Interviewer: The starting design is a nanobody against a response regulator receiver protein from Aureimonas sp. AU4.

The target is: MTTNDVLKNAADSPIAGKRVLIAEDDFYIAADLAYAFEREGAVVVGPLSTLAEGVAAASSGNPLDGAVLDINLFGERTYPLVDMLRERGVPCVLATGYGRSAIPILYQHIPHHQKPFDSQAVIASLFG

The nanobody is: EVQLVESGGGLVQAGGSLRLSCVASGIRLDRRTLAWYRQPPGNERDWVATIFKEETFYADSVKGRFTVSRDNAKNTLYLQMNSLEPEDTATYYCWDNKDKIWGQGTLVTVSS

Numbering each chain sequentially, rather than by an antibody scheme, how does it sit?

Designer: The structures and binding effects are computed, not measured, and may be mistaken. Binder W47, T50 and F57 cover the target helix carrying L51, V55 and S59, while binder Y37 and W95 reach the loop at S60 and G61. Binder T33, F52 and N97 meet another helix, around target M84 and E87.

Interviewer: Should R28I/F52Y be considered a gain-of-binding mutant?

Designer: Yes, it is predicted to gain binding and becomes the best design so far. Y52 keeps the ring against target D83 and M84, reaches P80 and adds a hydrogen bond to D83. Position 28 makes no lasting contact either way, so the tyrosine is the likelier contributor.

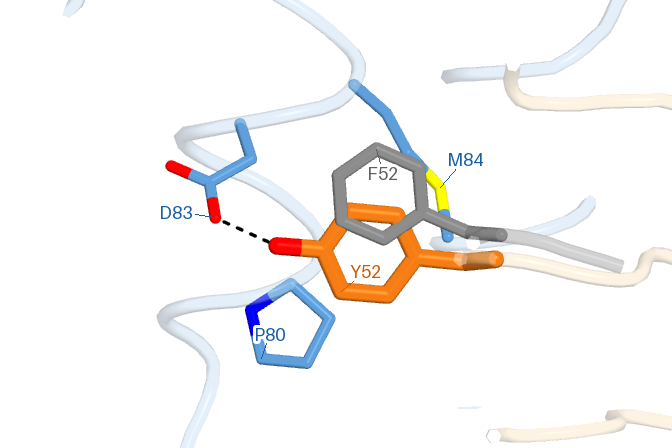
F52Y beside target P80, D83 and M84, with the old side chain gray, the new one orange and target residues blue. These views use one predicted model apiece and draw its polar contacts as dashes; the text follows the consensus of the predictions, so the two can differ.

Interviewer: Does Y52F/E55Y bind more tightly than the best design so far?

Designer: No, less tightly, as modelled. Y55 rests on target P80, which the glutamate only grazes, but F52 cannot hydrogen-bond to D83. Binder N97 also loses bonds to target M84 and E87, and a new salt bridge from binder K53 to D83 apparently fails to compensate.

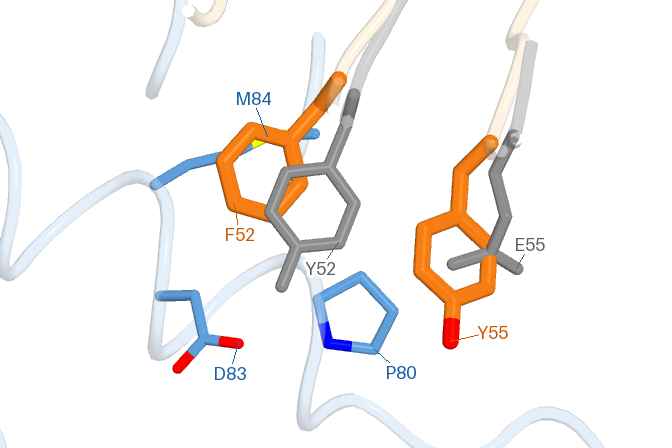
Y52F/E55Y beside target P80, D83 and M84.

Interviewer: What is the expected affinity change for R31K/A35P/Y52L/F57Y?

Designer: A large predicted decrease. No reliable pose emerges, so there are no new contacts to read. Leucine removes the ring lying on target M84, and proline may distort the binder's strand, but neither is tested alone.

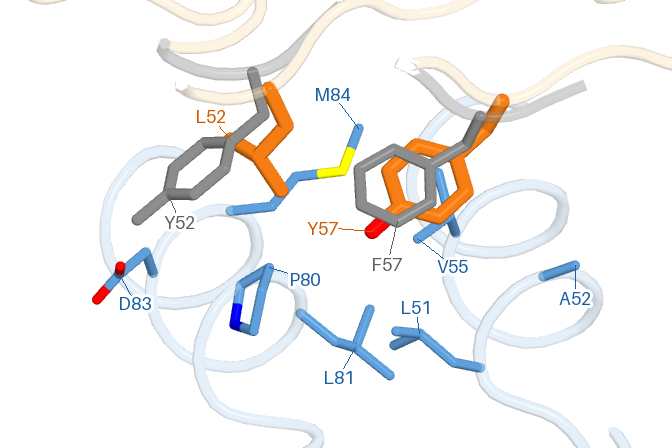
F57Y and Y52L with target L51, V55, D83 and M84.

Interviewer: Does A35G/E55D gain binding?

Designer: No, it is predicted to lose a great deal. D55 grazes target P80 much as E55 does, while G35 gives up a faint touch on S59. Binder W47, T50 and N97 also lose contacts along that helix, perhaps because glycine loosens the sheet supporting them.

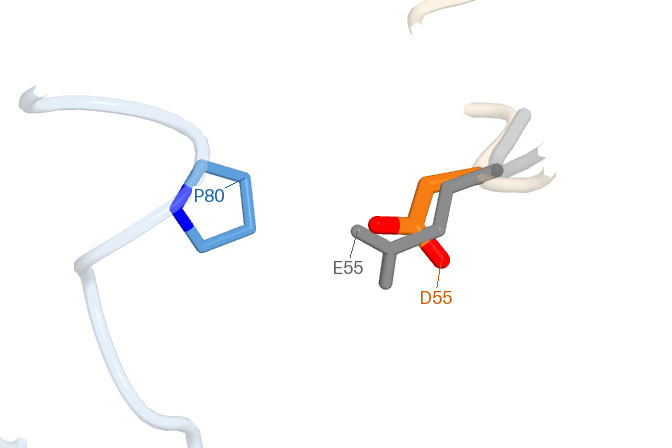
E55D near target P80.

Interviewer: Does T33R/K53N/W95H/K98N bind more tightly?

Designer: No, far less tightly in the prediction, with no dependable placement. It replaces T33, which hydrogen-bonds to target E87, and W95, which holds the stretch from S59 to G61. Disturbing both areas together may be too much.

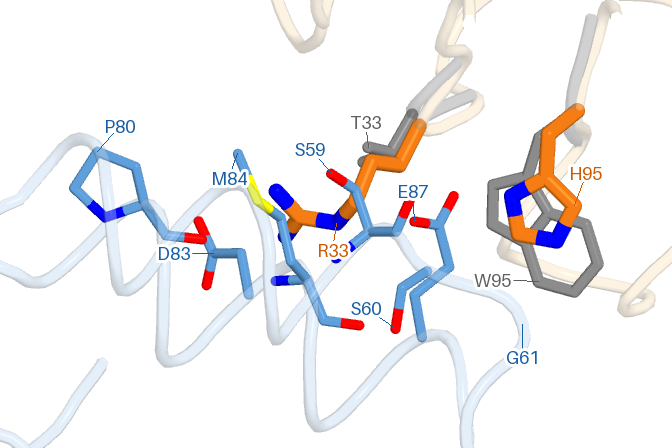
T33R and W95H laid onto the earlier design's pose, near target S59, G61, M84 and E87.

Interviewer: What affinity change is expected for D30G/N97L?

Designer: A large drop is expected. Position 30 has no steady contact before or after. N97 hydrogen-bonds to target E87 and the backbone of A58 and M84, whereas leucine fills the space without making those bonds. That suggests this spot prefers a polar side chain.

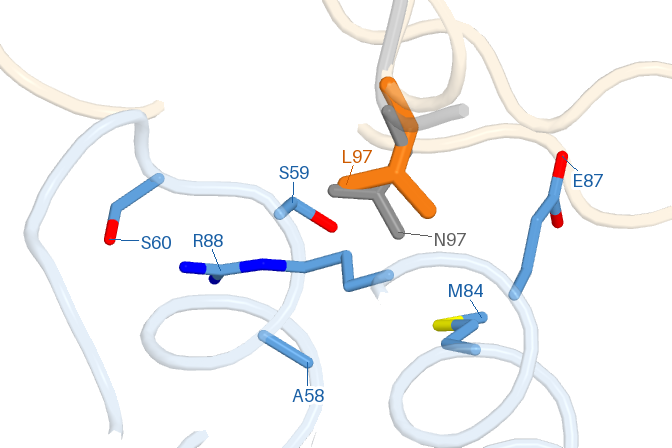
N97L among target A58, S59, M84, E87 and R88.

Interviewer: Is R31H/T33R/Y52L/N97I a gain-of-binding mutant?

Designer: No, predicted binding falls sharply, and the pose is uncertain. The original T33, Y52 and N97 all hydrogen-bond to target D83 or E87, so dismantling that network is a plausible cause.

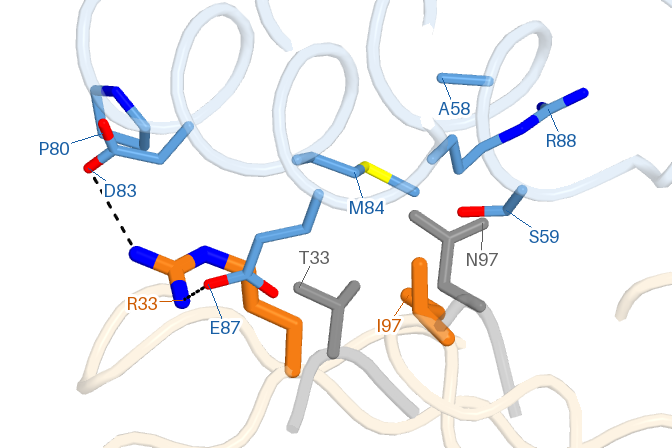
N97I and T33R with target A58, S59, M84 and E87.

Interviewer: Does R32Y/T33I/E55P/F57H hold the target more tightly?

Designer: No, it is modelled to bind far less tightly, and in a different pose. H57 leaves target L51, V55 and M84 for P111 and S125, P55 lands near the target's C-terminus, and I33 meets target P91. Those contacts say little about how each mutation suits the original site.

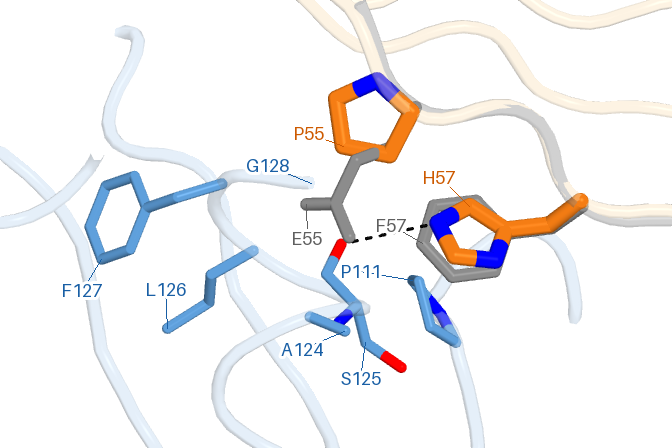
F57H and E55P near target P111, S125, F127 and G128, with the old binder laid onto the new pose.

Interviewer: How is affinity expected to change with F57W/N97Q?

Designer: It is expected to increase, making this the best design so far. W57 keeps target L51 and V55 and trades M84 for P80. The longer Q97 stays polar, exchanging the asparagine's hydrogen bonds for one to the backbone of target S60. Binder Y52 now bonds to target E87, which binder T33 releases. Either mutation could supply the gain.

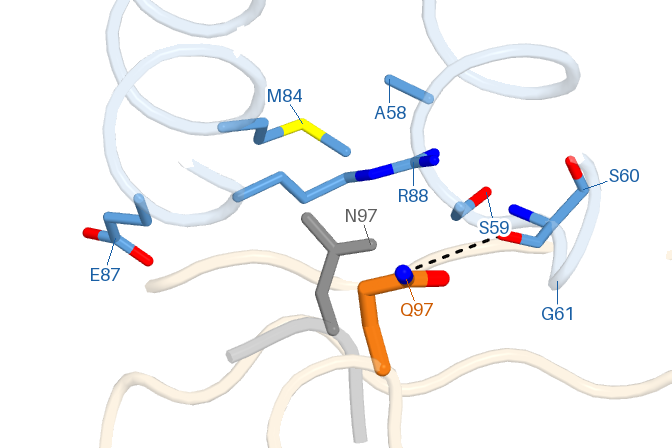
N97Q among target A58, S59, S60 and R88.

Interviewer: On this new background, does Y52F/E55Y gain binding?

Designer: No, it again loses predicted binding. Position 55 lies against target P80 with either side chain. F52 preserves the ring's contacts but drops the hydrogen bond to target E87, which may be the cost.

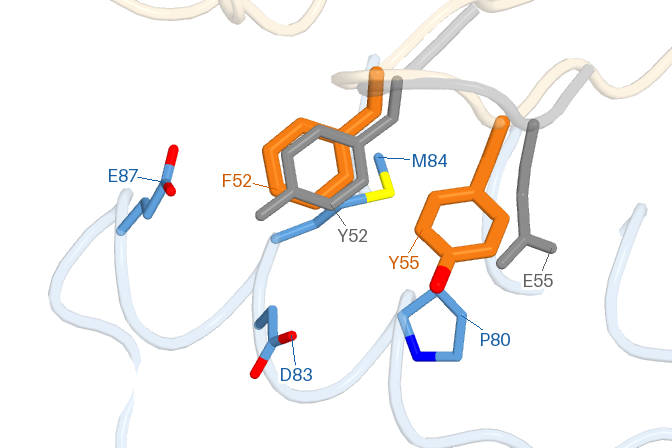
Y52F/E55Y beside target P80, D83, M84 and E87.

Interviewer: Does D30G/E55Y bind more tightly than the best design so far?

Designer: No, about as tightly by prediction, so it is not kept. Position 30 still makes no lasting contact, and Y55 takes over the glutamate's contact with target P80. This points toward Y52F as the liability in the previous mutant.

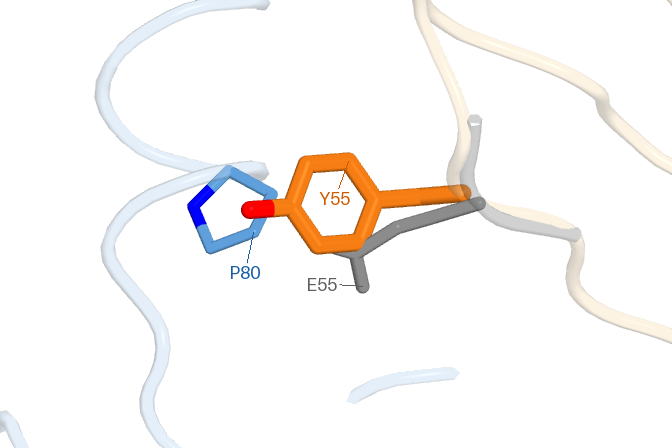
E55Y near target P80.

Interviewer: What is the expected affinity change for T33L/T50L/Y52I/Q97A?

Designer: A steep predicted decrease, with no trustworthy pose. The old residues at 50, 52 and 97 hydrogen-bond to target S59, E87 and S60, respectively. Purely aliphatic replacements probably suit this partly polar surface poorly.

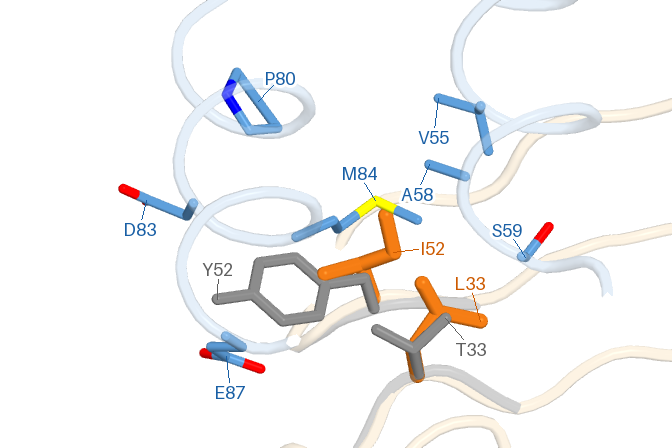
Y52I and T33L laid onto the earlier design's pose, near target S59, D83, M84 and E87.

Interviewer: Should Y52S/W95F count as a gain in binding?

Designer: No, the computed loss is large, and the binder finds no convincing position. Serine lacks the ring that covers target D83, M84 and E87, and phenylalanine lacks the indole NH that can bond to the backbone of target S59. Both losses may matter.

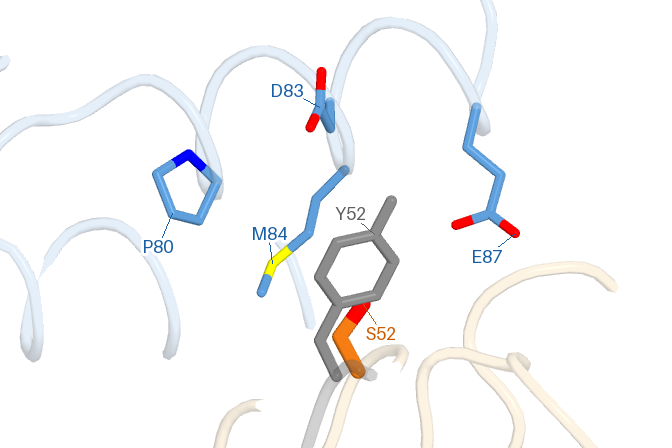
Y52S with target P80, D83, M84 and E87.

Interviewer: Is W95H/Q97S a tighter binder?

Designer: No, it is predicted to be weaker. H95 bonds to the backbone of target G61 instead of S59. The short S97 still touches target S59 but loses R88 and the bond to S60. Polarity without reach seems insufficient here.

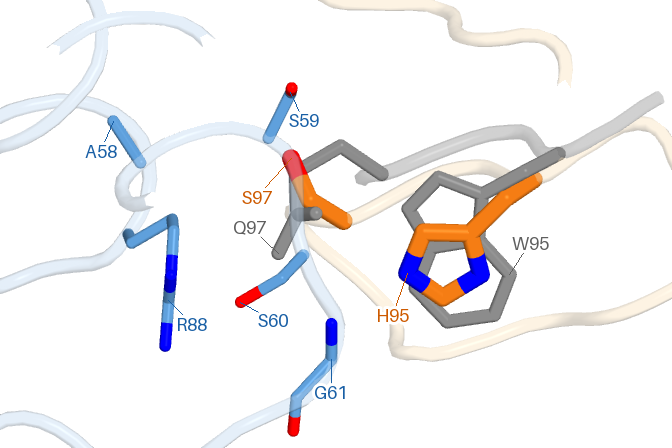
Q97S and W95H beside target S59, S60, G61 and R88.

Interviewer: What change in affinity is expected from Y52F/K53R?

Designer: None to speak of is predicted, and the best design so far stands. F52 loses the hydrogen bond to target E87, but R53 forms salt bridges with D83 and E87, where lysine only brushes D83. The effects may cancel, suggesting that a neighbor can take over binding these acids.

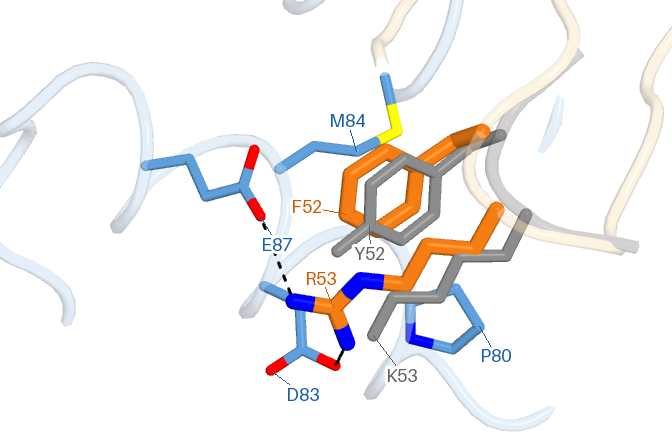
Y52F/K53R beside target D83, M84 and E87.

Interviewer: Does A35T/W57Y gain binding?

Designer: No, it loses binding in the prediction. T35, like alanine, hardly reaches target S59. Y57 keeps target L51 and V55 but loses P80, and binder T33 comes off target M84. Thinner hydrophobic coverage could explain it.

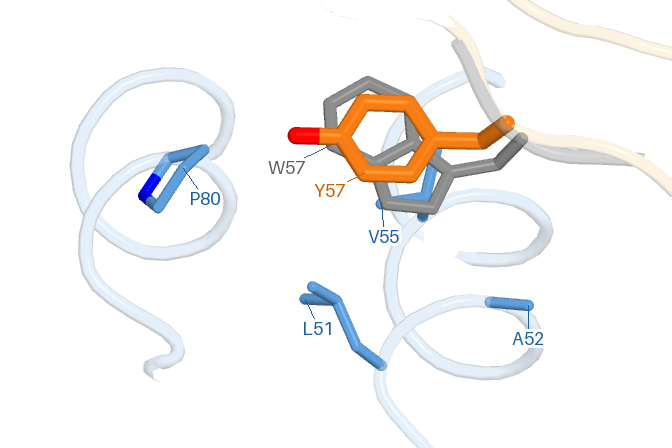
W57Y beside target L51, V55 and P80.

Interviewer: Does E55K/W57Y bind more tightly?

Designer: No, far less tightly, as computed. K55 still lies on target P80, but Y57 retains only V55, and binder T33 again loses target M84. Tyrosine's hydroxyl may be unwelcome on this greasy patch, though the contacts do not reveal the lysine's share.

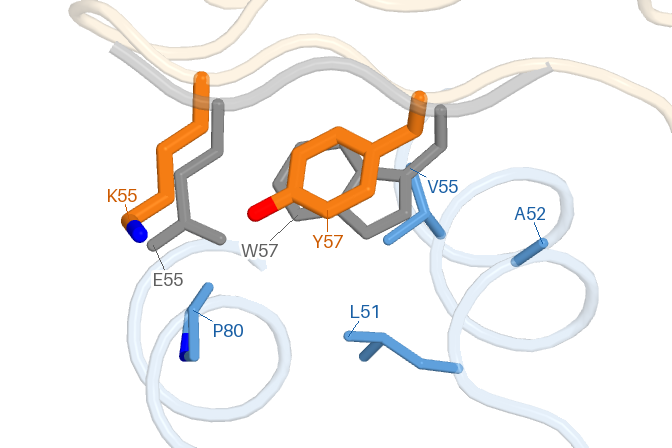
W57Y and E55K beside target L51, V55 and P80.

Interviewer: What is the expected affinity change for T33I/Y52F/E55Y/W57F?

Designer: A predicted increase, so this becomes the best design so far. I33 keeps target S59 and M84 and adds R88. F52 gives up the bond to target E87, but Y55 now hydrogen-bonds to D83 while resting on P80. F57 covers target L51, V55 and P80, as tryptophan does. Since Y52F/E55Y alone is unfavorable, T33I, W57F or both appear to change the balance.

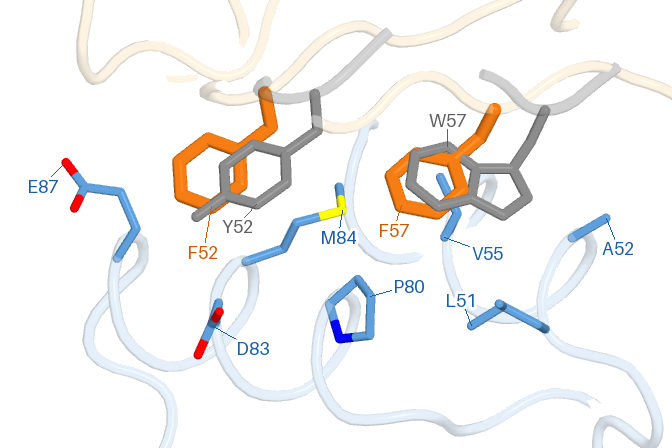
W57F and Y52F beside target L51, V55, P80, M84 and E87.

Interviewer: Should T50I/F52Y be considered a gain-of-binding mutant?

Designer: No, it is predicted to lose binding. Y52 regains the hydrogen bond to target E87, but I50, though touching target V55 and S59, cannot make threonine's bond to S59. That loss is the likelier cause, although the mutations are not separated.

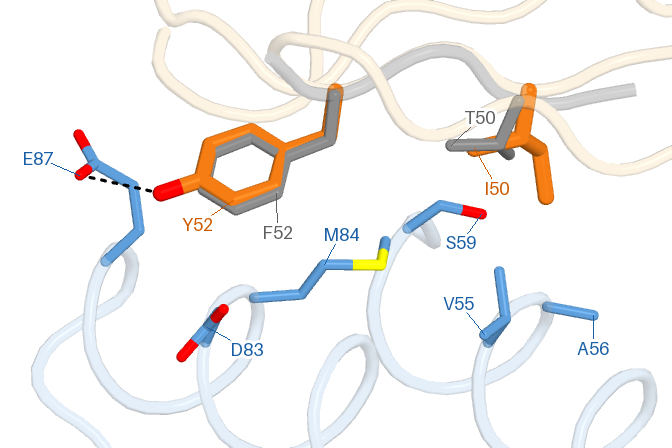
F52Y and T50I beside target V55, S59, M84 and E87.

Interviewer: Which design comes out best overall?

Designer: The one carrying R28I/T33I/E55Y/N97Q, with positions 52 and 57 back at phenylalanine. It is predicted to bind far better than the start, and its interface is modelled with confidence.

Its sequence is: EVQLVESGGGLVQAGGSLRLSCVASGIILDRRILAWYRQPPGNERDWVATIFKEYTFYADSVKGRFTVSRDNAKNTLYLQMNSLEPEDTATYYCWDQKDKIWGQGTLVTVSS

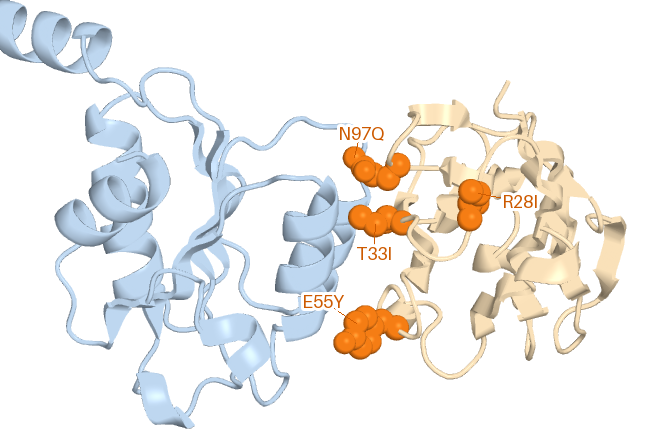
The final complex, with the target pale blue, the binder pale orange and side chains that differ from the start as orange spheres.

Interviewer: What does this target want from a binder?

Designer: The predictions favor aromatic rings over its exposed hydrophobic residues: phenylalanine or tryptophan at binder position 57 for target L51, V55 and P80, and phenylalanine or tyrosine at 52 for target M84. Isoleucine at 33 fits alongside them in the best combination. Target D83 and E87 appear to want a polar partner, which binder Y52, R53 or Y55 can supply, depending on context.

Around target S59 and S60, the predictions favor hydrogen bonds from binder T50, W95 and Q97. They disfavor mutants with aliphatic residues at 50, 52 or 97, smaller rings at 95, tyrosine or histidine at 57, or replacements for A35, although each of those is seen only alongside other mutations.